Side-chain substitutions in a minibinder for an adenylyltransferase

The target is nicotinamide-nucleotide adenylyltransferase from Nitrososphaeria.

Target sequence: MTTSLEAAAMIGRFQPFHLGHLELVRQILNEKEEIIILVGSSQANYTPKNPFTAGERLWMIRDTLIESKIDMSRVFLVNVTDDENNSRWFSNIKSMSPPFKVLYTGNNFVINLLKSETVLIREPKLFQENILKGSVIRKLILENSPKWQELVSKSVRKIFVEINAVERIRNIYQTWTDSPFSGANK

Starting minibinder sequence: SYLGLSSQQIQDLMGIAKGAADILAAPMEEDPDHEETFEIYSNFDTLYKMLFFIYLYHPEDDDDF

Predicted starting complex, target first:
Amino acid sequence: MTTSLEAAAMIGRFQPFHLGHLELVRQILNEKEEIIILVGSSQANYTPKNPFTAGERLWMIRDTLIESKIDMSRVFLVNVTDDENNSRWFSNIKSMSPPFKVLYTGNNFVINLLKSETVLIREPKLFQENILKGSVIRKLILENSPKWQELVSKSVRKIFVEINAVERIRNIYQTWTDSPFSGANK
Amino acid sequence: SYLGLSSQQIQDLMGIAKGAADILAAPMEEDPDHEETFEIYSNFDTLYKMLFFIYLYHPEDDDDF
């Protein structure tokens, strides 16, 4: 006799983990016994869109969920690497993850990729989706605006201090925008 | 609007603009006052930076689902 695992998955890069992601975790756990958080592009780090390592992202997720009093026995954290082959990508997820029958995503590429699979797609109800975005947080950091601090948990802010995240993001941006001829730095 | 281009198309254009600017950097170092060469270099350097901003915030690469 087997007891059914009542788990649903969400997927994101979490660059960084923000309060919109936390709200989706709460939404899923209100509907399912367990959640699987798939950390996408786990191999990518120190780039403008992926400044943080997979380990740093796991740290941000775990500490935010603990701070938010989420029962961690209900949570799986799974790293997912990119793959140019779409069938191999999902096959790798199935190998690395506990089983799930529901994936919460509004990403049309993922939805279309998985249409032929038995996974049920559920579109999340997003909160403040124009503001709670990784790209917006990274943009505010580059603009020297403190408003990014309101978009992440206290735990993420503490981790940012520990790893010098603000400086890292700015240095990555500077490296990618340095001009080949120094007389044209404008 | 993101010019109606995919993230990959933006990255390809970035590579072209960066490559052109890199090629022109050596002539610029040899003759920094040559206005025609500087104008061409500056156009590609500027184009790269514009494309980089578009790349950085392209909707396909948004991390939220």
């Amino acid at each position: 006799m087997t007891t059914s695992l009542e788990a649903a998955a969400m997927i994101g890069r979490f660059q960084p983990f923000h309060l919109g992601h936390l709200e989706l975790v709460r939404q899923i756990l209100n509907e399912k016994e367990e959640i699987i958080i798939l950390v996408g592009s786990s191999q990518a780090n120190y780039t403008p869109k992926n400044p943080f390592t997979a380990g740093e992202r796991l740290w941000m997720i775990r500490d935010t969920l603990i701070e938010s009093k989420i029962d961690m026995s209900r949570v799986f954290l799974v790293n997912v690497t990119d793959d140019e082959n779409n069938s191999r990508w999902f096959s790798n997820i199935k190998s690395m993850s506990p089983p799930f029958k529901v994936l919460y995503t509004g990403n049309n590429f993922v939805i279309n990729l998985l249409k032929s699979e038995t996974v049920l797609i559920r579109e999340p109800k997003l909160f403040q989706e124009n503001i709670l975005k990784g790209s917006v947080i990274r943009k505010l950091i580059l603009e020297n605006s403190p408003k990014w601090q309101e978009l992440v948990s206290k735990s993420v802010r503490k981790i940012f201090v520990e790893i010098n995240a603000v400086e890292r993001i700015r240095n990555i941006y500077q490296t990618w925008t340095d001009s080949p001829f120094s007389g044209a730095n404008k | 609007s993101y010019l109606g281009l995919s993230s990959q198309q933006i990255q390809d254009l970035m590579g072209i603009a960066k490559g052109a600017a890199d090629i022109l950097a050596a002539p610029m170092e040899e003759d920094p006052d040559h206005e025609e060469t500087f104008e061409i270099y500056s156009n590609f350097d500027t184009l790269y930076k514009m494309l980089f901003f578009i790349y950085l915030y392209h909707p396909e690469d948004d991390d939220d689902f």

Nothing here has been measured in a binding experiment, and the structures and outcomes alike are computed predictions.

The first step is Y41F, in the binder's second helix, and predicted affinity falls. Y41 lies against the target's P180, F181 and A184 and forms a hydrogen bond with the backbone of F181. Phenylalanine keeps the ring but lacks the hydroxyl, and the variant cannot be placed reliably on the target. This suggests that the hydroxyl helps hold the ring against this loop. The starting sequence remains the working design.

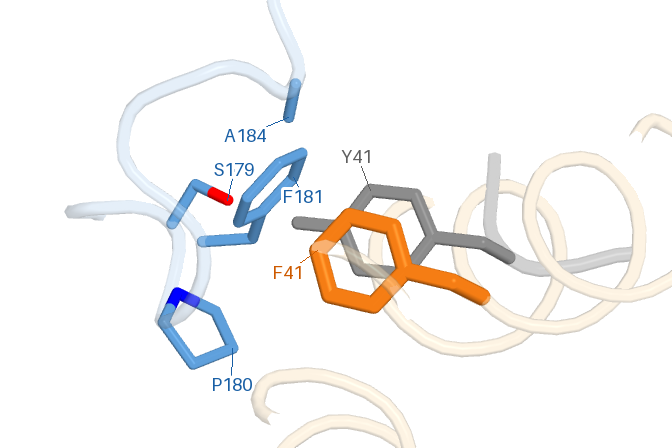
Y41F, with the old side chain in gray, the new one in orange, and target residues S179, P180, F181 and A184 in blue. Throughout, dashed lines are the polar contacts of just the one model drawn; the discussion ignores those that don't recur across predictions.

Y48F makes the same substitution two turns further along the helix and gives a poorer predicted binder. Y48 hydrogen bonds to the backbone of the target's W176, which a phenylalanine side chain cannot do. The variant's binding position is uncertain, so the missing bond is a likely cause, though not a demonstrated one. Y48 stays.

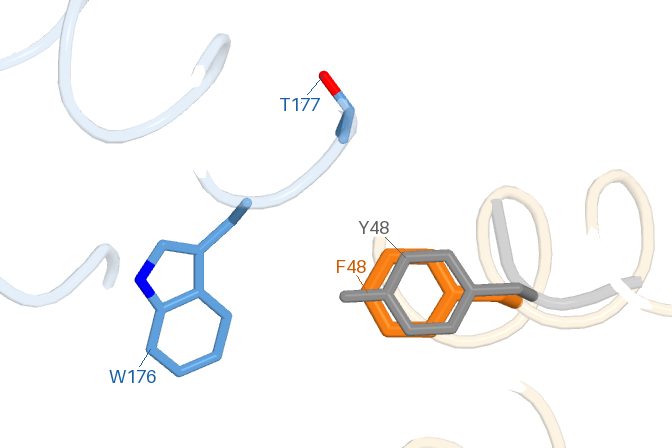
Y48F beside the target's W176 and T177.

With Y41Q+K49T, both in the second helix, predicted affinity falls. Glutamine can form hydrogen bonds but has no ring to lay against the target's P180 and F181, and threonine is probably too short to reach the target's S179 as the binder's K49 does. No dependable complex emerges, and the cost cannot be divided between the two substitutions. Neither is kept.

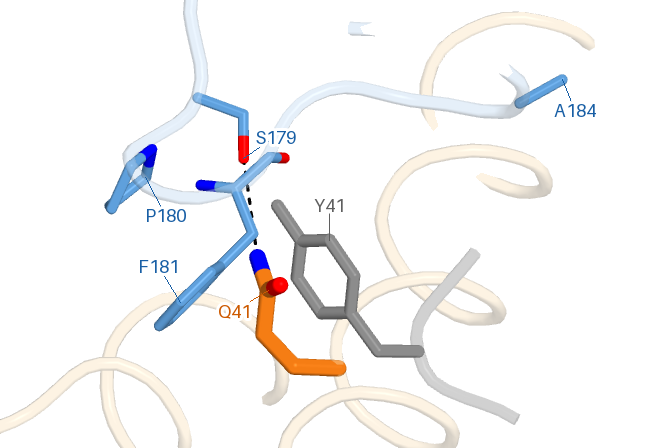
Y41Q with target residues S179, P180, F181 and A184.

The next step, F52I, yields a poorer predicted binder. From the second helix, F52 nestles among the target's P48, Y173, W176 and T177. Isoleucine is also hydrophobic, but it is smaller and branches close to the backbone, and the variant has no well-defined placement. The site seems to need the reach or flat face of the ring, and F52 is retained.

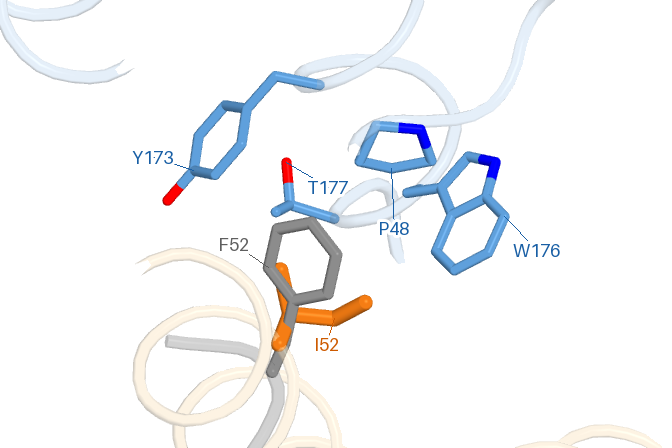
F52I among the target's P48, Y173, W176 and T177.

E29D shortens a side chain in the first helix, and predicted affinity falls. Although charged at its tip, E29 has a short hydrocarbon stem, and it rests against the target's F181. Aspartate has less reach and is less comfortable in a helix. Either could explain why this variant's docking is uncertain, and the working design keeps E29.

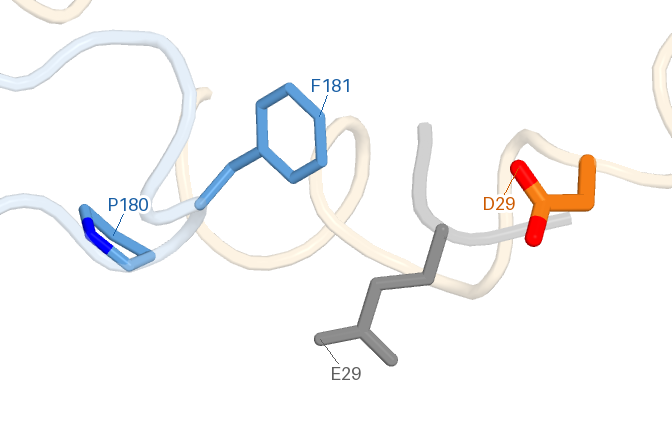
E29D near the target's P180 and F181, with the variant overlaid on the earlier design's pose.

F65E, at the tip of the binder's tail, leaves predicted affinity about the same. F65 makes a backbone-to-backbone hydrogen bond with the target's G106, whereas E65 only grazes the target's I11, G12 and H21. Apparently neither that bond nor the ring counts for much in this setting. The substitution is not adopted.

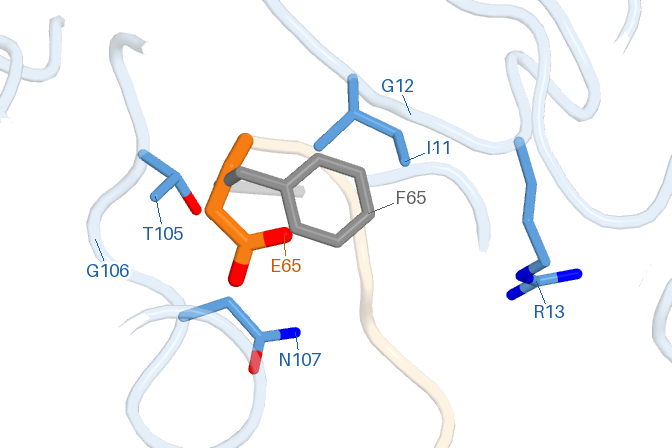
F65E with target residues I11, G12, R13, T105, G106 and N107.

D22Y+M28L changes two positions in the first helix and makes a better predicted binder. D22 hardly reaches the target's P180, while Y22 settles against it, as aromatic rings often do with proline. L28 takes over methionine's contact with the target's F181. The binder's A21 also comes to rest on P180, though its D62 loses a salt bridge to the target's K133. Fuller nonpolar cover of P180 and F181 is a plausible explanation, but neither substitution is tested alone. Both enter the working design.

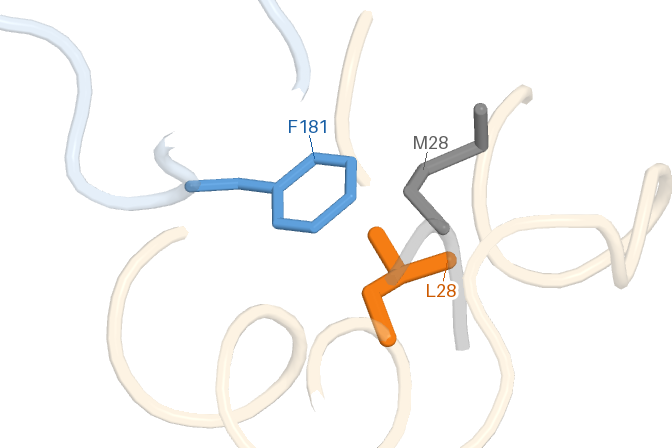
M28L next to the target's F181.

F65E is tried again on this new background, and predicted affinity is essentially unchanged. Here F65 only skims the target's I11, T105 and N107. E65 brushes those along with the target's H21, L24 and L126, while the binder's D63 loses its hydrogen bond to the backbone of the target's G134. One loose arrangement seems to replace another, and F65 stays.

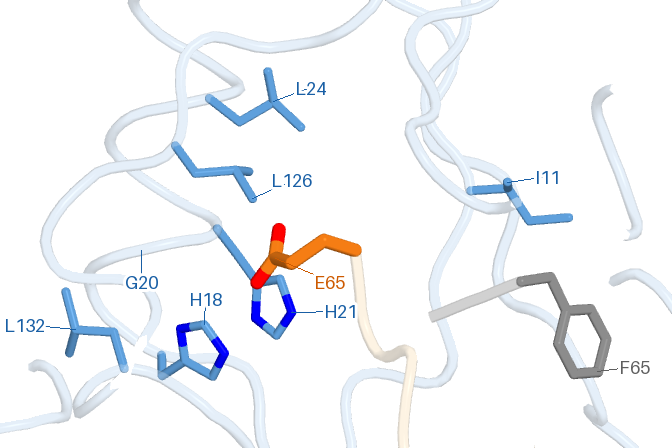
F65E near target residues including I11, H21, L24 and L126, with the old binder overlaid on the new pose.

A21L+Y22L puts adjacent leucines in the first helix, and predicted affinity falls. Both positions still touch the target's P180, but the second helix shifts its contacts. The binder's D45 and K49 lose their hydrogen bonds to the target's S179, and its Y41 leaves P180 and bonds to S179. The binder's Y55 gains contact with the target's W176, and D62 regains its salt bridge to the target's K133. Extra bulk at position 21 may displace the target loop, although the loss of the Y22 ring could also contribute. The pair is dropped.

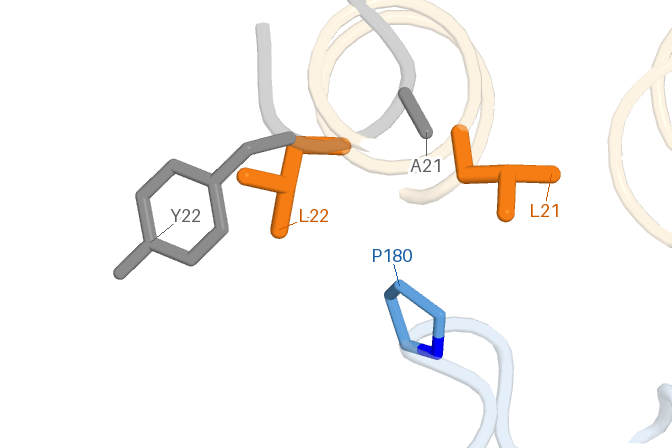
A21L+Y22L around the target's P180.

Y55W enlarges a ring in the second helix, and predicted affinity rises. Y55 lies against the target's K49 and hydrogen bonds to it through the binder's backbone. W55 keeps both interactions and also reaches the target's P48 and W176, so the broader ring probably fills this patch more completely. Elsewhere, the binder's S7, D64 and F65 gain hydrogen bonds to the target's K49, H18 and G106 respectively, while its M14 parts from W176 and its D63 loses a bond to the target's G134. W55 is carried forward.

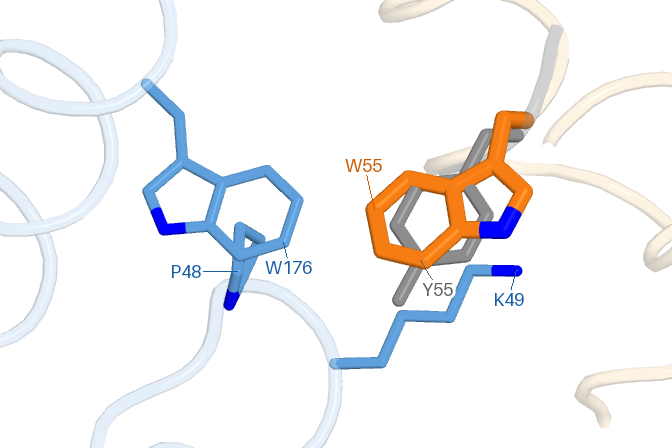
Y55W with the target's P48, K49 and W176.

Q11Y+D64E pairs a substitution in the first helix with one in the tail, and the result is a better predicted binder. Q11 has no consistent partner, but Y11 leans on the target's W176, and the binder's M14 returns to that tryptophan too. In the tail, D64's hydrogen bonds to the target's H18 and H21 give way to faint contact between E64 and the target's I11 and N107. The added packing around W176 looks the likelier source of the gain, though this step cannot separate the two. Both join the working design.

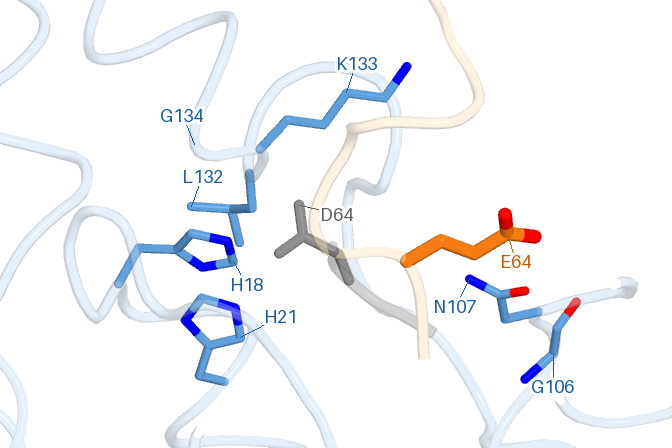
D64E amid target residues including H18, H21, G106 and N107.

With M14Q+D61H, in the first helix and the tail, predicted affinity falls sharply. Polar Q14 gives up methionine's contact with the target's W176, and the binder's Y11 comes away from it as well. H61 still touches and hydrogen bonds to the target's K49, but lacks D61's salt bridge to it and backbone bond to the target's R13. The binder's S7 and K18 also lose hydrogen bonds, and new contacts from its Y48 and Y57 do not compensate. A loosened first helix, the missing charge pair or both could be responsible. M14 and D61 stay.

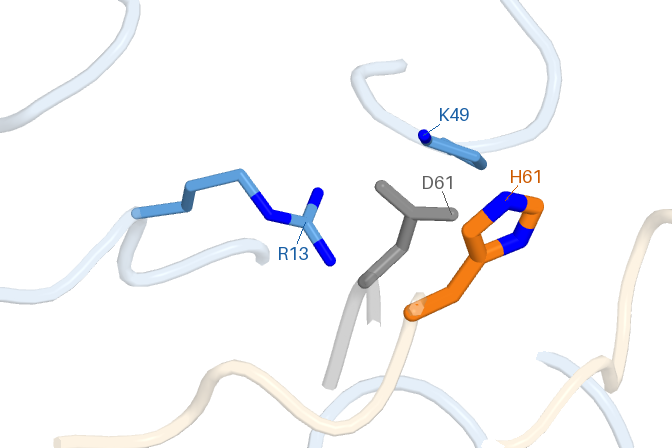
D61H beside the target's R13 and K49.

Y22G+F38M alters one residue in each helix and makes little difference to predicted affinity. G22 scarcely meets the target's P180, and the binder's A21 loses its contact there. M38 lies against the target's F181 as phenylalanine does, and the binder's D62 gains contact with the target's K133. The Y22 ring thus appears dispensable here, unless methionine offsets its loss. The working design is unchanged.

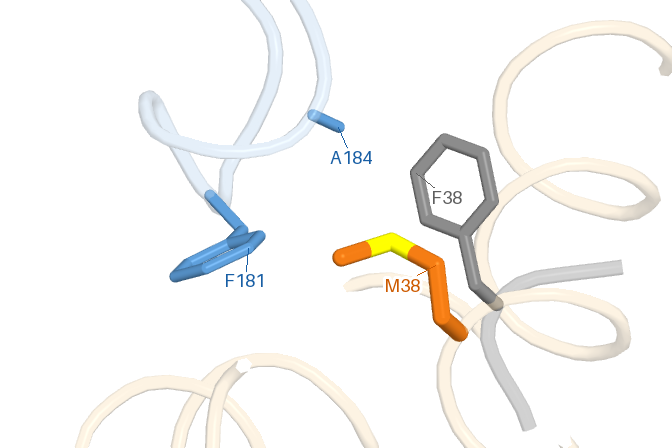
F38M near the target's F181 and A184.

D63H+E64I removes two negative charges from the tail, and predicted affinity holds roughly steady. D63 hydrogen bonds to the target's H18 and the backbone of G134, while H63 finds no lasting partner. I64 sits against the target's I11 and G12, more closely engaged than E64. The binder's D62 exchanges its salt bridge with the target's K133 for a bond to the backbone of S135. New nonpolar contact may balance the polar losses, and the pair is not taken up.

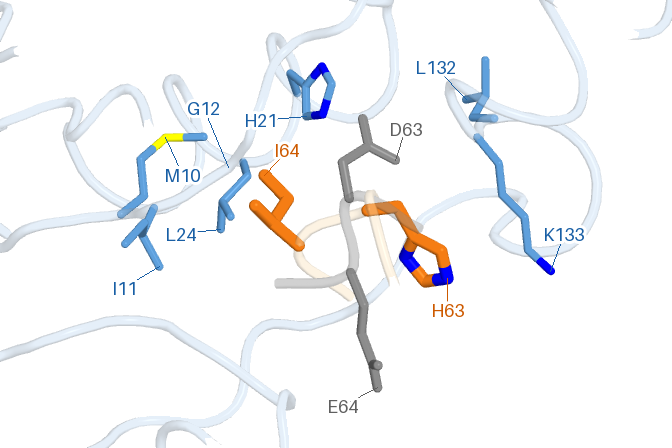
D63H+E64I with target residues including I11, G12, H21 and K133.

F53E, in the second helix, produces a better predicted binder. F53 makes no regular contact with the target, whereas E53 hydrogen bonds to the target's Y173. A carboxylate is a good acceptor for a tyrosine hydroxyl, so the gain plausibly comes from putting an idle position to use. The binder's D63 also gains packing and a backbone hydrogen bond with the target's N107. E53 is kept.

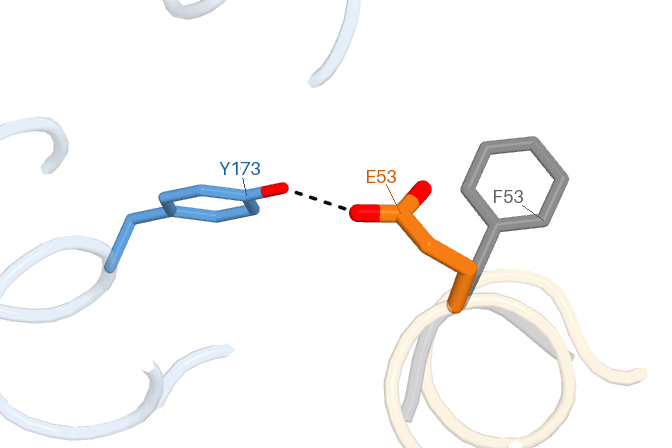
F53E next to the target's Y173.

The best design of the series carries Q11Y+D22Y+M28L+F53E+Y55W+D64E. It is a far better predicted binder than the start, and its interface is modelled with confidence.

Its sequence is: SYLGLSSQQIYDLMGIAKGAAYILAAPLEEDPDHEETFEIYSNFDTLYKMLFEIWLYHPEDDDEF

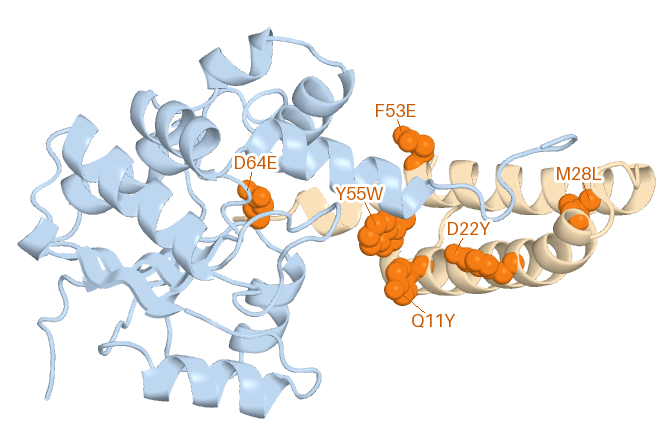
The whole final complex, with the target in pale blue, the binder in pale orange and the side chains that differ from the start as orange spheres.

The predictions favor a binder that wraps the target's stretch from Y173 to F181, along with its P48 and K49, in nonpolar side chains and well-placed hydrogen bonds. Around the target's W176, that means aromatic rings at binder positions 52 and 55, with tryptophan preferred at 55, joined by Y11 and M14. Binder positions 41 and 48 favor tyrosine, whose hydroxyl can bond to the target's backbone, and position 53 favors glutamate facing the target's Y173. The binder's L28, E29 and F38 cover the target's F181, its D45 and K49 hold the target's S179, and its D61 pairs with the target's K49.

They disfavor removing the hydroxyl at binder position 41 or 48, replacing the ring at 52 with isoleucine, and shortening E29. Leucines at 21 and 22 also fare poorly, and giving up M14 and D61 costs the most, though both findings rest on paired substitutions. Positions 63 to 65 are more forgiving, tolerating the charged and uncharged replacements tried there without an evident loss of predicted affinity.